# Mutational analysis of a minibinder against an HxlR-type helix-turn-helix protein

## Sequences and binding site

Target, an HTH hxlR-type domain-containing protein from Alphaproteobacteria: MEVSPALTDPTNPMHADCPGRDVFKLITGRWTLLILWSLKSGTLRFFQIRDQVEGVSERVLSSALKDLCRHGLISRHVEPSVPPKVSYSLTPCGAGLLDVMGQITGWIASELDTIEAAKRRYDES

Starting design, a 90-residue minibinder: SLEELARRVRKNPDAMTYAVLFDLGLEYLRSEYRATLERLREVRAGEPSAEAGAEAARLEQRARDLERKHRKLAEYSISFLERFLDKAEQ

Here is the predicted structure of the unmutated complex.
């Protein structure tokens, strides 16, 4: 029996070990969008991000920032002062994700009438 | 009021997530509108032709459609956030 190349390809979203599944989990994280949004205005220190993202714990924020850095959506900057000053900024990849999310919402705006009509038809059936 | 809605939204992370998505969508529609107007300016500045006139008309219609979609999304977003927060606060 021959196994299809698509089923053994780790870049295939249907493959259990696909790296893309890690990215999907990251970008759908509870705090991901709010963190990226806070950085649209420029480079921020940890406490500034925390203050803009109401409700996030320091532990959760620290973990999320590490994951976002690891995936290249934000950059971590260290000024070698005493003590070191750490800040974060969007990368082009991170800014691109925000743009894609805007496009998704724009699509919703285009389809609102169609979607509402379909819902009414379903509810009337 | 819009000021009161904004305060309620900031205190609810789920509402804030929706608000950010709506703002990103509005920003996208504004960006598309600006690009459409820029292209229209380029077409109007070039050589007149039947093809240029037809393209200008298509771009004008697209600009009107984008403006309408932006207004509609803005109105929808306010209604959505109010309903979401009213339900969440019950």
């Amino acid at each position: 029996m021959e196994v299809s190349p698509a089923l053994t390809d780790p870049t295939n979203p249907m493959h259990a070990d696909c790296p893309g599944r890690d990215v999907f989990k990251l970008i759908t994280g509870r705090w991901t969008l709010l963190i990226l949004w806070s950085l649209k205005s420029g480079t921020l220190r940890f406490f500034q991000i925390r203050d803009q993202v109401e409700g996030v714990s320091e532990r959760v924020l620290s973990s999320a920032l590490k994951d976002l850095c690891r995936h290249g959506l934000i950059s971590r900057h260290v000024e070698p002062s005493v003590p070191p000053k750490v800040s974060y900024s969007l990368t082009p990849c991170g800014a691109g994700l925000l743009d894609v999310m805007g496009q998704i919402t724009g699509w919703i705006a285009s389809e609102l009438d169609t979607i509402e009509a379909a819902k009414r038809r379903y509810d009337e059936s | 009021s819009l000021e009161e809605l904004a305060r309620r939204v900031r205190k609810n992370p789920d509402a804030m997530t929706y608000a950010v998505l709506f703002d990103l969508g509005l920003e996208y529609l504004r960006s598309e509108y600006r690009a459409t107007l820029e292209r229209l300016r380029e077409v109007r500045a070039g050589e007149p032709s039947a093809e240029a006139g037809a393209e200008a008309a298509r771009l004008e219609q697209r600009a009107r459609d984008l403006e309408r979609k932006h207004r509609k999304l803005a109105e929808y977003s306010i209604s959505f956030l109010e309903r979401f927060l009213d339900k969440a606060e019950q």

The site was mostly helical, spanning the target's W31, L33, L34, W37 and K40 and a later stretch from L98 to D113. Binder helix 2 ran across both regions, combining nonpolar packing with salt bridges to the target's R30 and K40. Binder helix 3 met the target from T105 to D113.

All structures and outcomes here come from computed predictions, not from measurements. Each variant was built on the best design so far, the incumbent, and compared with it.

## L29E

The L29E variant, modelled in complex with the target, was seemingly no different as a binder. L29, on binder helix 2, only grazed the target's A109, and glutamate remained similarly peripheral beside G106 and A109. Elsewhere, binder K69 lost its hydrogen bond to the target's S110, with no evident net cost. The starting design was retained.

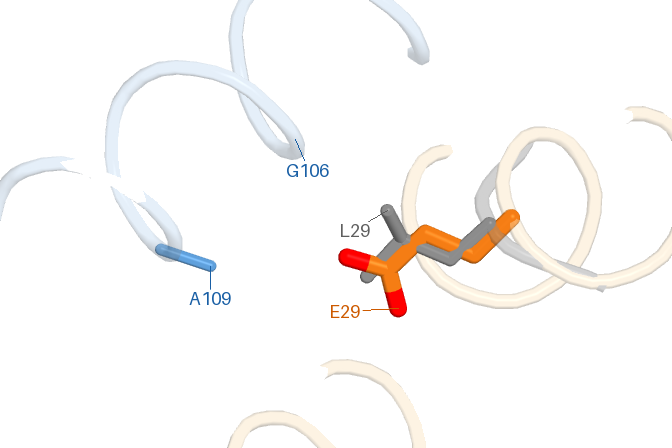
Binder mutation L29E beside target G106 and A109, with the old side chain in gray, the new one in orange and target residues in blue. The close-ups each come from a single predicted structure, whose polar contacts are dashed; some don't hold up in repeat predictions, and the text doesn't count them.

## L24Y and K69R

For L24Y with K69R, the predicted binding verdict was strongly unfavorable. On binder helix 2, L24 had packed against the target's W37 and L98, while K69 on helix 3 had rested on the target's S110 and hydrogen-bonded to it. The variant could not be placed reliably, so its contacts were unknown. Tyrosine may have been too bulky for the leucine's site, but the two mutations could not be separated. Both were discarded.

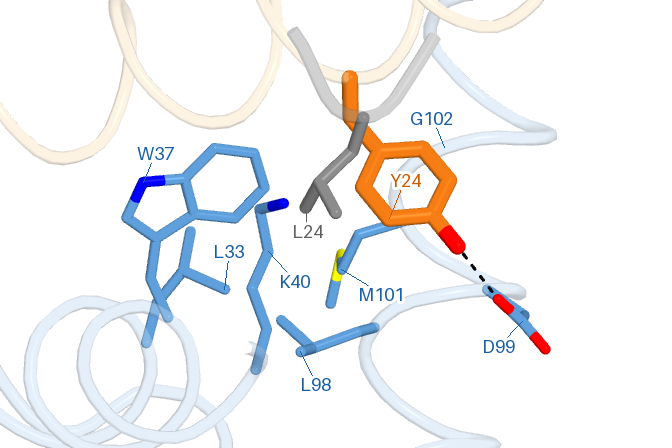
Binder mutation L24Y, with target residues including L33, W37, L98 and M101.

## L24Q and K69L

L24Q with K69L likely made the design a much looser binder than the incumbent. Again, no dependable binding arrangement emerged. Glutamine put a polar amide where leucine had met the target's nonpolar W37 and L98, and leucine at binder position 69 could not donate lysine's hydrogen bond to target S110. Either change might have contributed, and neither was kept.

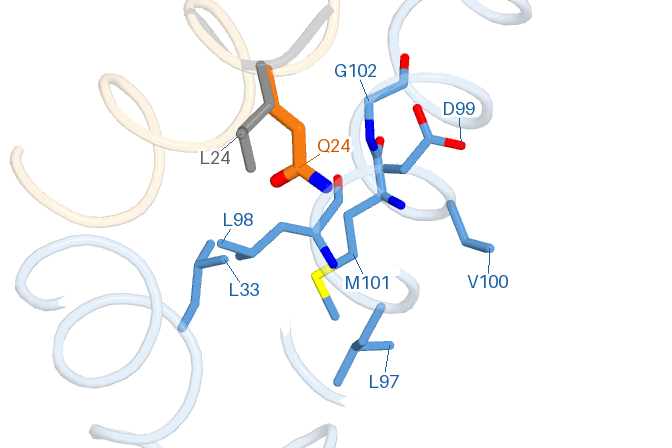
Binder mutation L24Q, with the variant overlaid on the earlier design's pose, near target L33, L98 and M101.

## L21M

Carrying L21M, the modelled complex appeared as stable as the incumbent's. Methionine on binder helix 2 reproduced the leucine's packing against the target's L33 and M101, and the backbone hydrogen bond to T105 persisted. A flexible nonpolar side chain of similar size apparently served equally well. With no gain, L21 stayed.

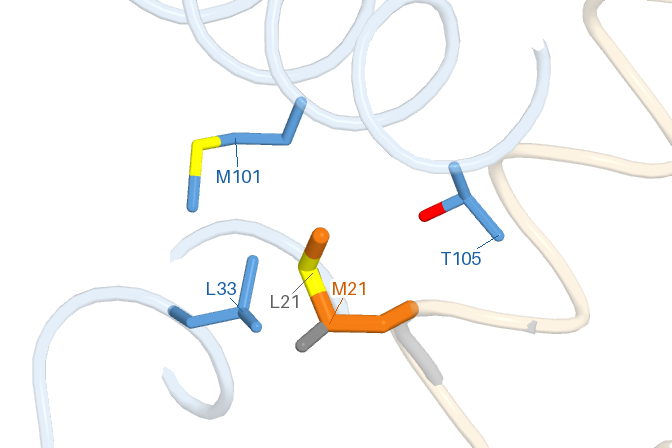
Binder mutation L21M with target L33, M101 and T105.

## F22R

Modelled with the target, the F22R variant was seemingly a weaker binder. Both phenylalanine and arginine made only marginal contact with the target's T105, so the contacts did not explain the decline. The ring may have helped support binder helix 2 in a way that a charged side chain could not. The mutation was dropped.

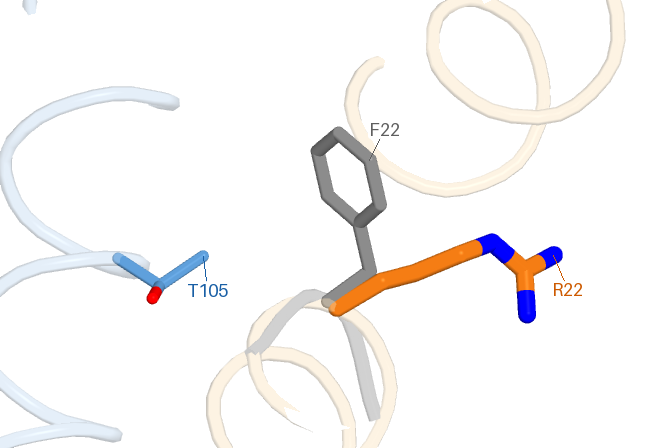
Binder mutation F22R beside target T105.

## M16L

For M16L, the computed binding verdict was unfavorable. This residue, early in binder helix 2, packed against the target's L34 both before and after the change. Since the partner was the same, any explanation was tentative: the longer, unbranched methionine may have fitted that surface more closely. M16 was retained.

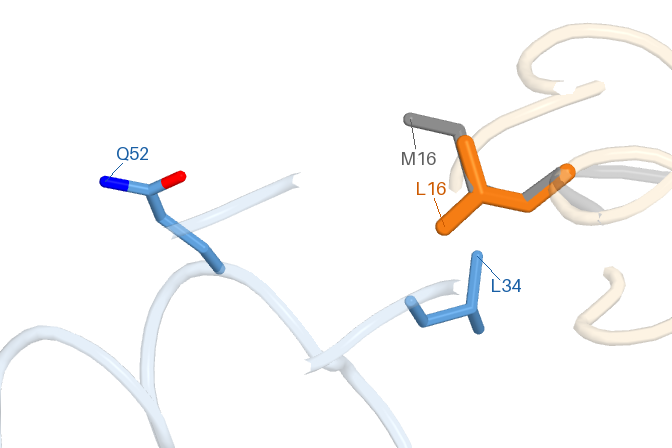
Binder mutation M16L with target L34 and Q52.

## L24F

L24F likely made the design a far looser binder than the incumbent. The leucine's packing against target W37 and L98 gave way to a complex with no trustworthy arrangement. This variant isolated binder position 24 and showed that a change there was enough to disrupt the prediction. Phenylalanine is nonpolar, so its larger, rigid ring was the probable difficulty. It was rejected.

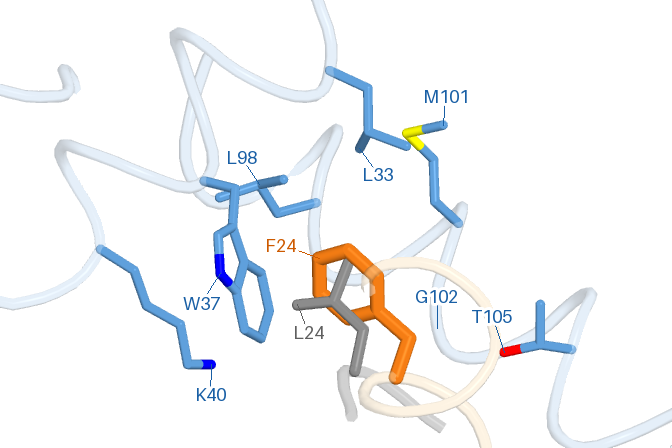
Binder mutation L24F among target residues including L33, W37, L98 and M101.

## D14E and L24F

With D14E and L24F together, the modelled complex appeared much less stable than the incumbent's. D14, near the start of binder helix 2, had formed a salt bridge with the target's R30. Glutamate kept the charge and added reach, but the binder's placement was too uncertain to tell whether the bridge survived. L24F alone had already produced such an outcome, so little could be learned about D14E. Neither was carried forward.

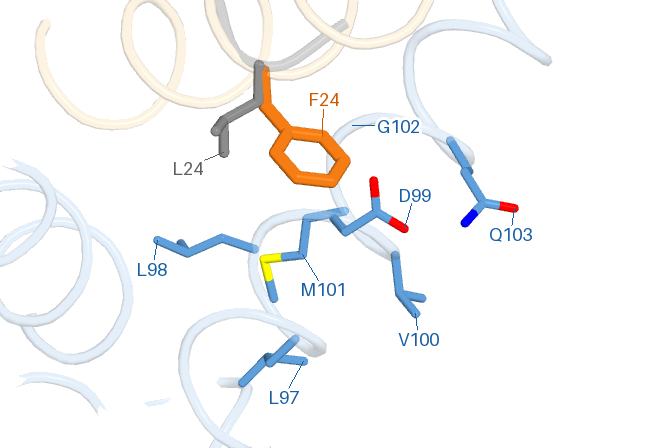
Binder mutation L24F in the D14E and L24F variant, overlaid on the earlier design's pose, near target L98, M101 and G102.

## E38R and E47P

The variant combining E38R and E47P, modelled with the target, seemingly bound no differently. Position 38 lay on binder helix 2 and position 47 in a loop, and neither engaged the target consistently before or after mutation. That separation probably explained why a charge reversal and a backbone-restricting proline were tolerated together. The incumbent was unchanged.

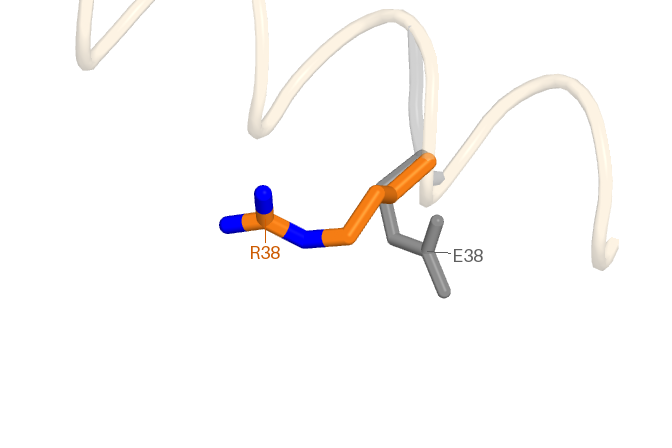
Binder mutation E38R, with no target residue near enough to be drawn.

## L24I

The predicted binding verdict on L24I was strongly unfavorable. Isoleucine matches leucine in size and nonpolar character, yet the binder could no longer be positioned with confidence. Because isoleucine branches closer to the backbone, the result suggested that packing against the target's W37 and L98 depended on leucine's particular shape. That reading also fitted the tyrosine, glutamine and phenylalanine variants. L24 was kept.

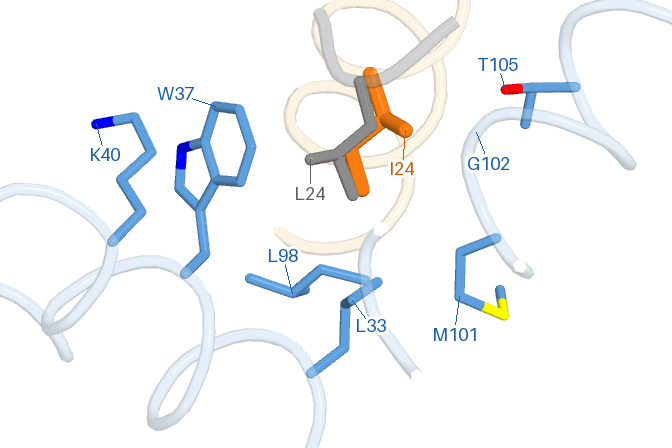
Binder mutation L24I among target residues including L33, W37, L98 and M101.

## R10L

R10L likely left binding neither tighter nor looser than the incumbent's. R10, on binder helix 1, only brushed E54 in a target loop, as did the leucine. The arginine had formed no salt bridge with that glutamate, which may be why its charge was dispensable. The mutation was not adopted.

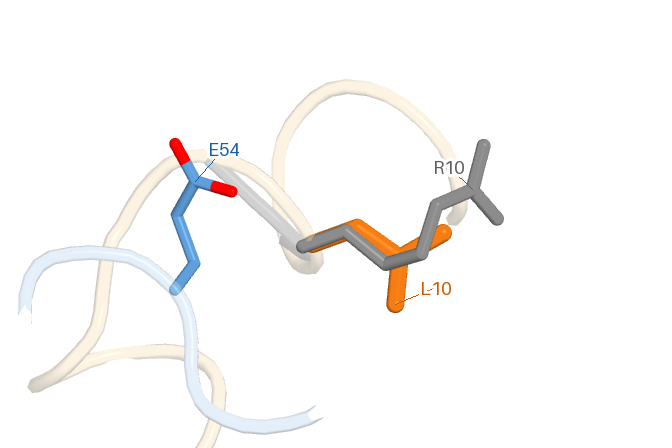
Binder mutation R10L beside target E54.

## Y28F

Carrying Y28F, the predicted complex appeared about as stable as the incumbent's. Tyrosine on binder helix 2 lay against the target's G102, Q103 and G106, where the glycines leave room for a flat ring. Phenylalanine kept the contacts with G102 and Q103 but lost G106. The hydroxyl therefore seemed to add little, although Y28 remained in the design.

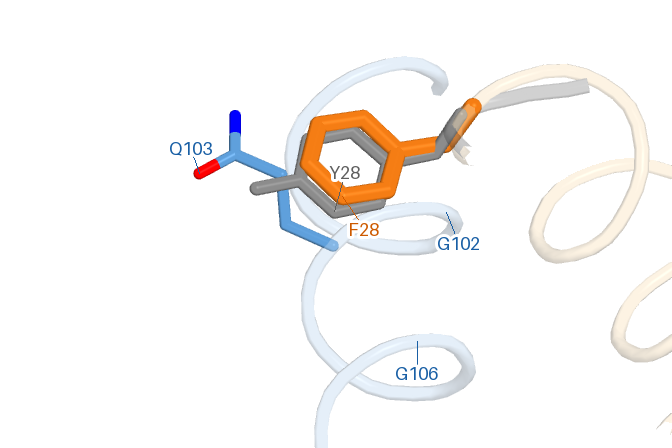
Binder mutation Y28F with target G102, Q103 and G106.

## Y76N

In the modelled complex, the Y76N variant was seemingly no different as a binder. Y76, on binder helix 3, packed against the target's L112, which the smaller, polar asparagine scarcely reached. This packing apparently contributed little, a reminder that a visible contact need not be an important one. The starting design remained the incumbent.

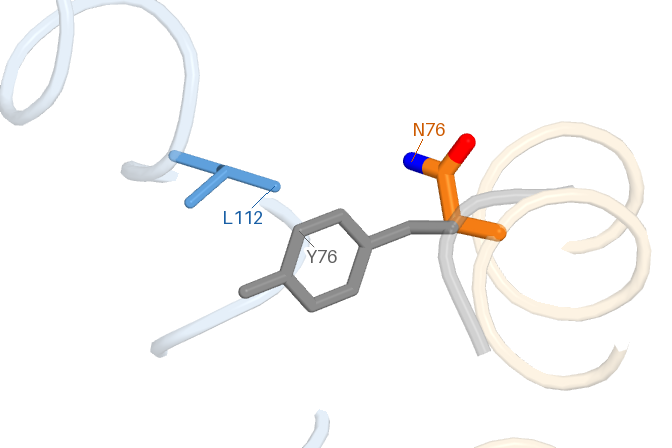
Binder mutation Y76N beside target L112.

## D23I and S31R

For D23I with S31R, the computed binding verdict was favorable. Both positions lay on binder helix 2. D23 had only skimmed the target's W37, whereas isoleucine packed against it, offering a nonpolar surface better suited to the indole ring than a carboxylate. Binder S31 had made no lasting contact, whereas the longer, positive arginine formed a salt bridge with the target's D99.

Binder V20 meanwhile lost its packing against target L34. Both new contacts plausibly helped, but neither mutation was tested alone, so the gain belonged to the pair. This variant became the incumbent.

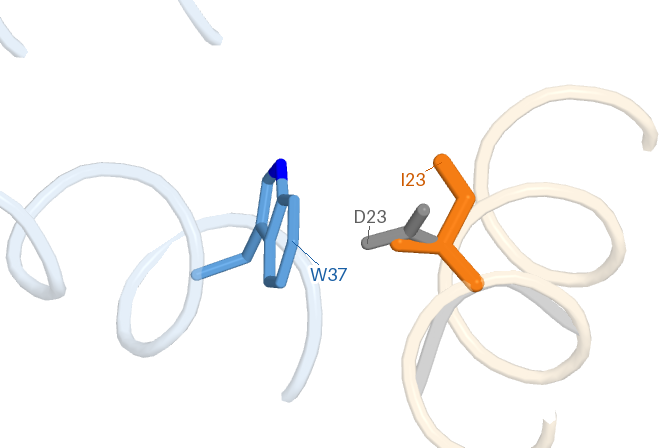
Binder mutation D23I beside target W37.

## R10E and M16Y

R10E with M16Y likely made the design a looser binder than the new incumbent. Glutamate at binder position 10 stayed in marginal contact with the target's E54, and tyrosine at binder position 16 still packed against the target's L34. The contacts thus offered no clear cause. Repulsion between the glutamates was possible, as was a poorer fit of the ring, which would agree with the preference for methionine suggested by M16L. Both mutations were discarded.

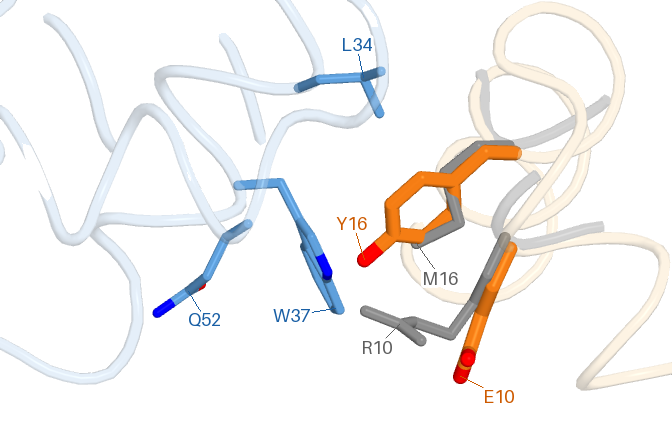
Binder mutations M16Y and R10E, with target L34, W37 and Q52.

## K69W

Carrying K69W, the modelled complex appeared far more stable than the incumbent's. Lysine on binder helix 3 had touched and hydrogen-bonded to the target's S110. Tryptophan gave up that bond but packed against both A109 and S110, and binder L29 now packed against target G106. The broad ring probably covered these small target side chains more effectively than lysine had. The earlier arginine and leucine substitutions did not test this idea, since both accompanied changes at binder L24. K69W was kept.

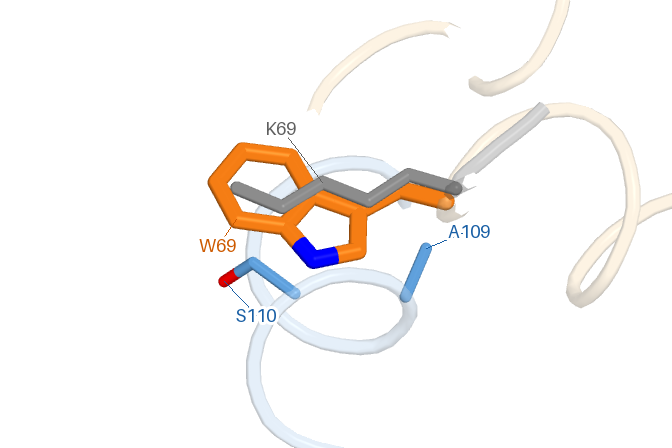
Binder mutation K69W with target A109 and S110.

## The final design

Sequence of the best design overall: SLEELARRVRKNPDAMTYAVLFILGLEYLRREYRATLERLREVRAGEPSAEAGAEAARLEQRARDLERWHRKLAEYSISFLERFLDKAEQ

This design carried D23I, S31R and K69W. It had a confidently modelled interface and was predicted to bind far better than the starting design. The original salt bridge between binder D14 and target R30 was no longer among its contacts.

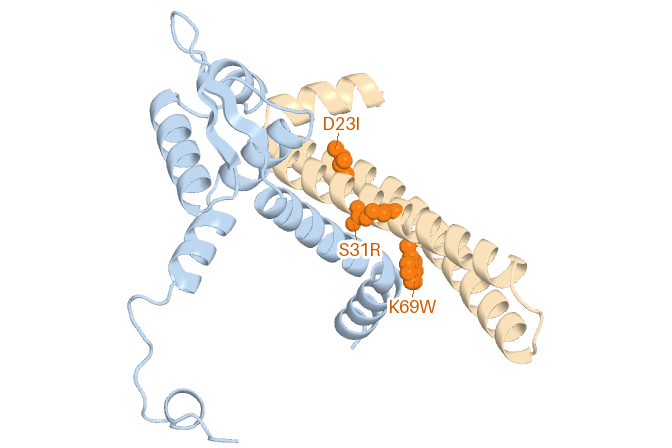
The whole final complex, with the target in pale blue, the binder in pale orange and the side chains that differ from the start as orange spheres.

## What the predictions favored at this target

The predictions favored a nonpolar core on binder helix 2, with leucine at position 24 against the target's W37 and L98. Methionine was preferred at binder position 16 against target L34. Leucine or methionine suited position 21 against target L33 and M101, and either tyrosine or phenylalanine suited position 28 over target G102 and Q103.

Around this core, the models favored isoleucine at binder position 23 against target W37, together with arginine at position 31 reaching target D99. On helix 3, they strongly favored tryptophan at position 69 over target A109 and S110. Binder P13, V20 and L73 also supplied packing, and binder E27 and K72 formed salt bridges with target K40 and D113, but these five positions were never varied.

The predictions argued most strongly against replacing binder L24, even with isoleucine. They also disfavored M16L, F22R and the combination of R10E with M16Y. The other changes at the margins or away from the interface, at binder positions 10, 29, 38, 47 and 76, offered no predicted benefit.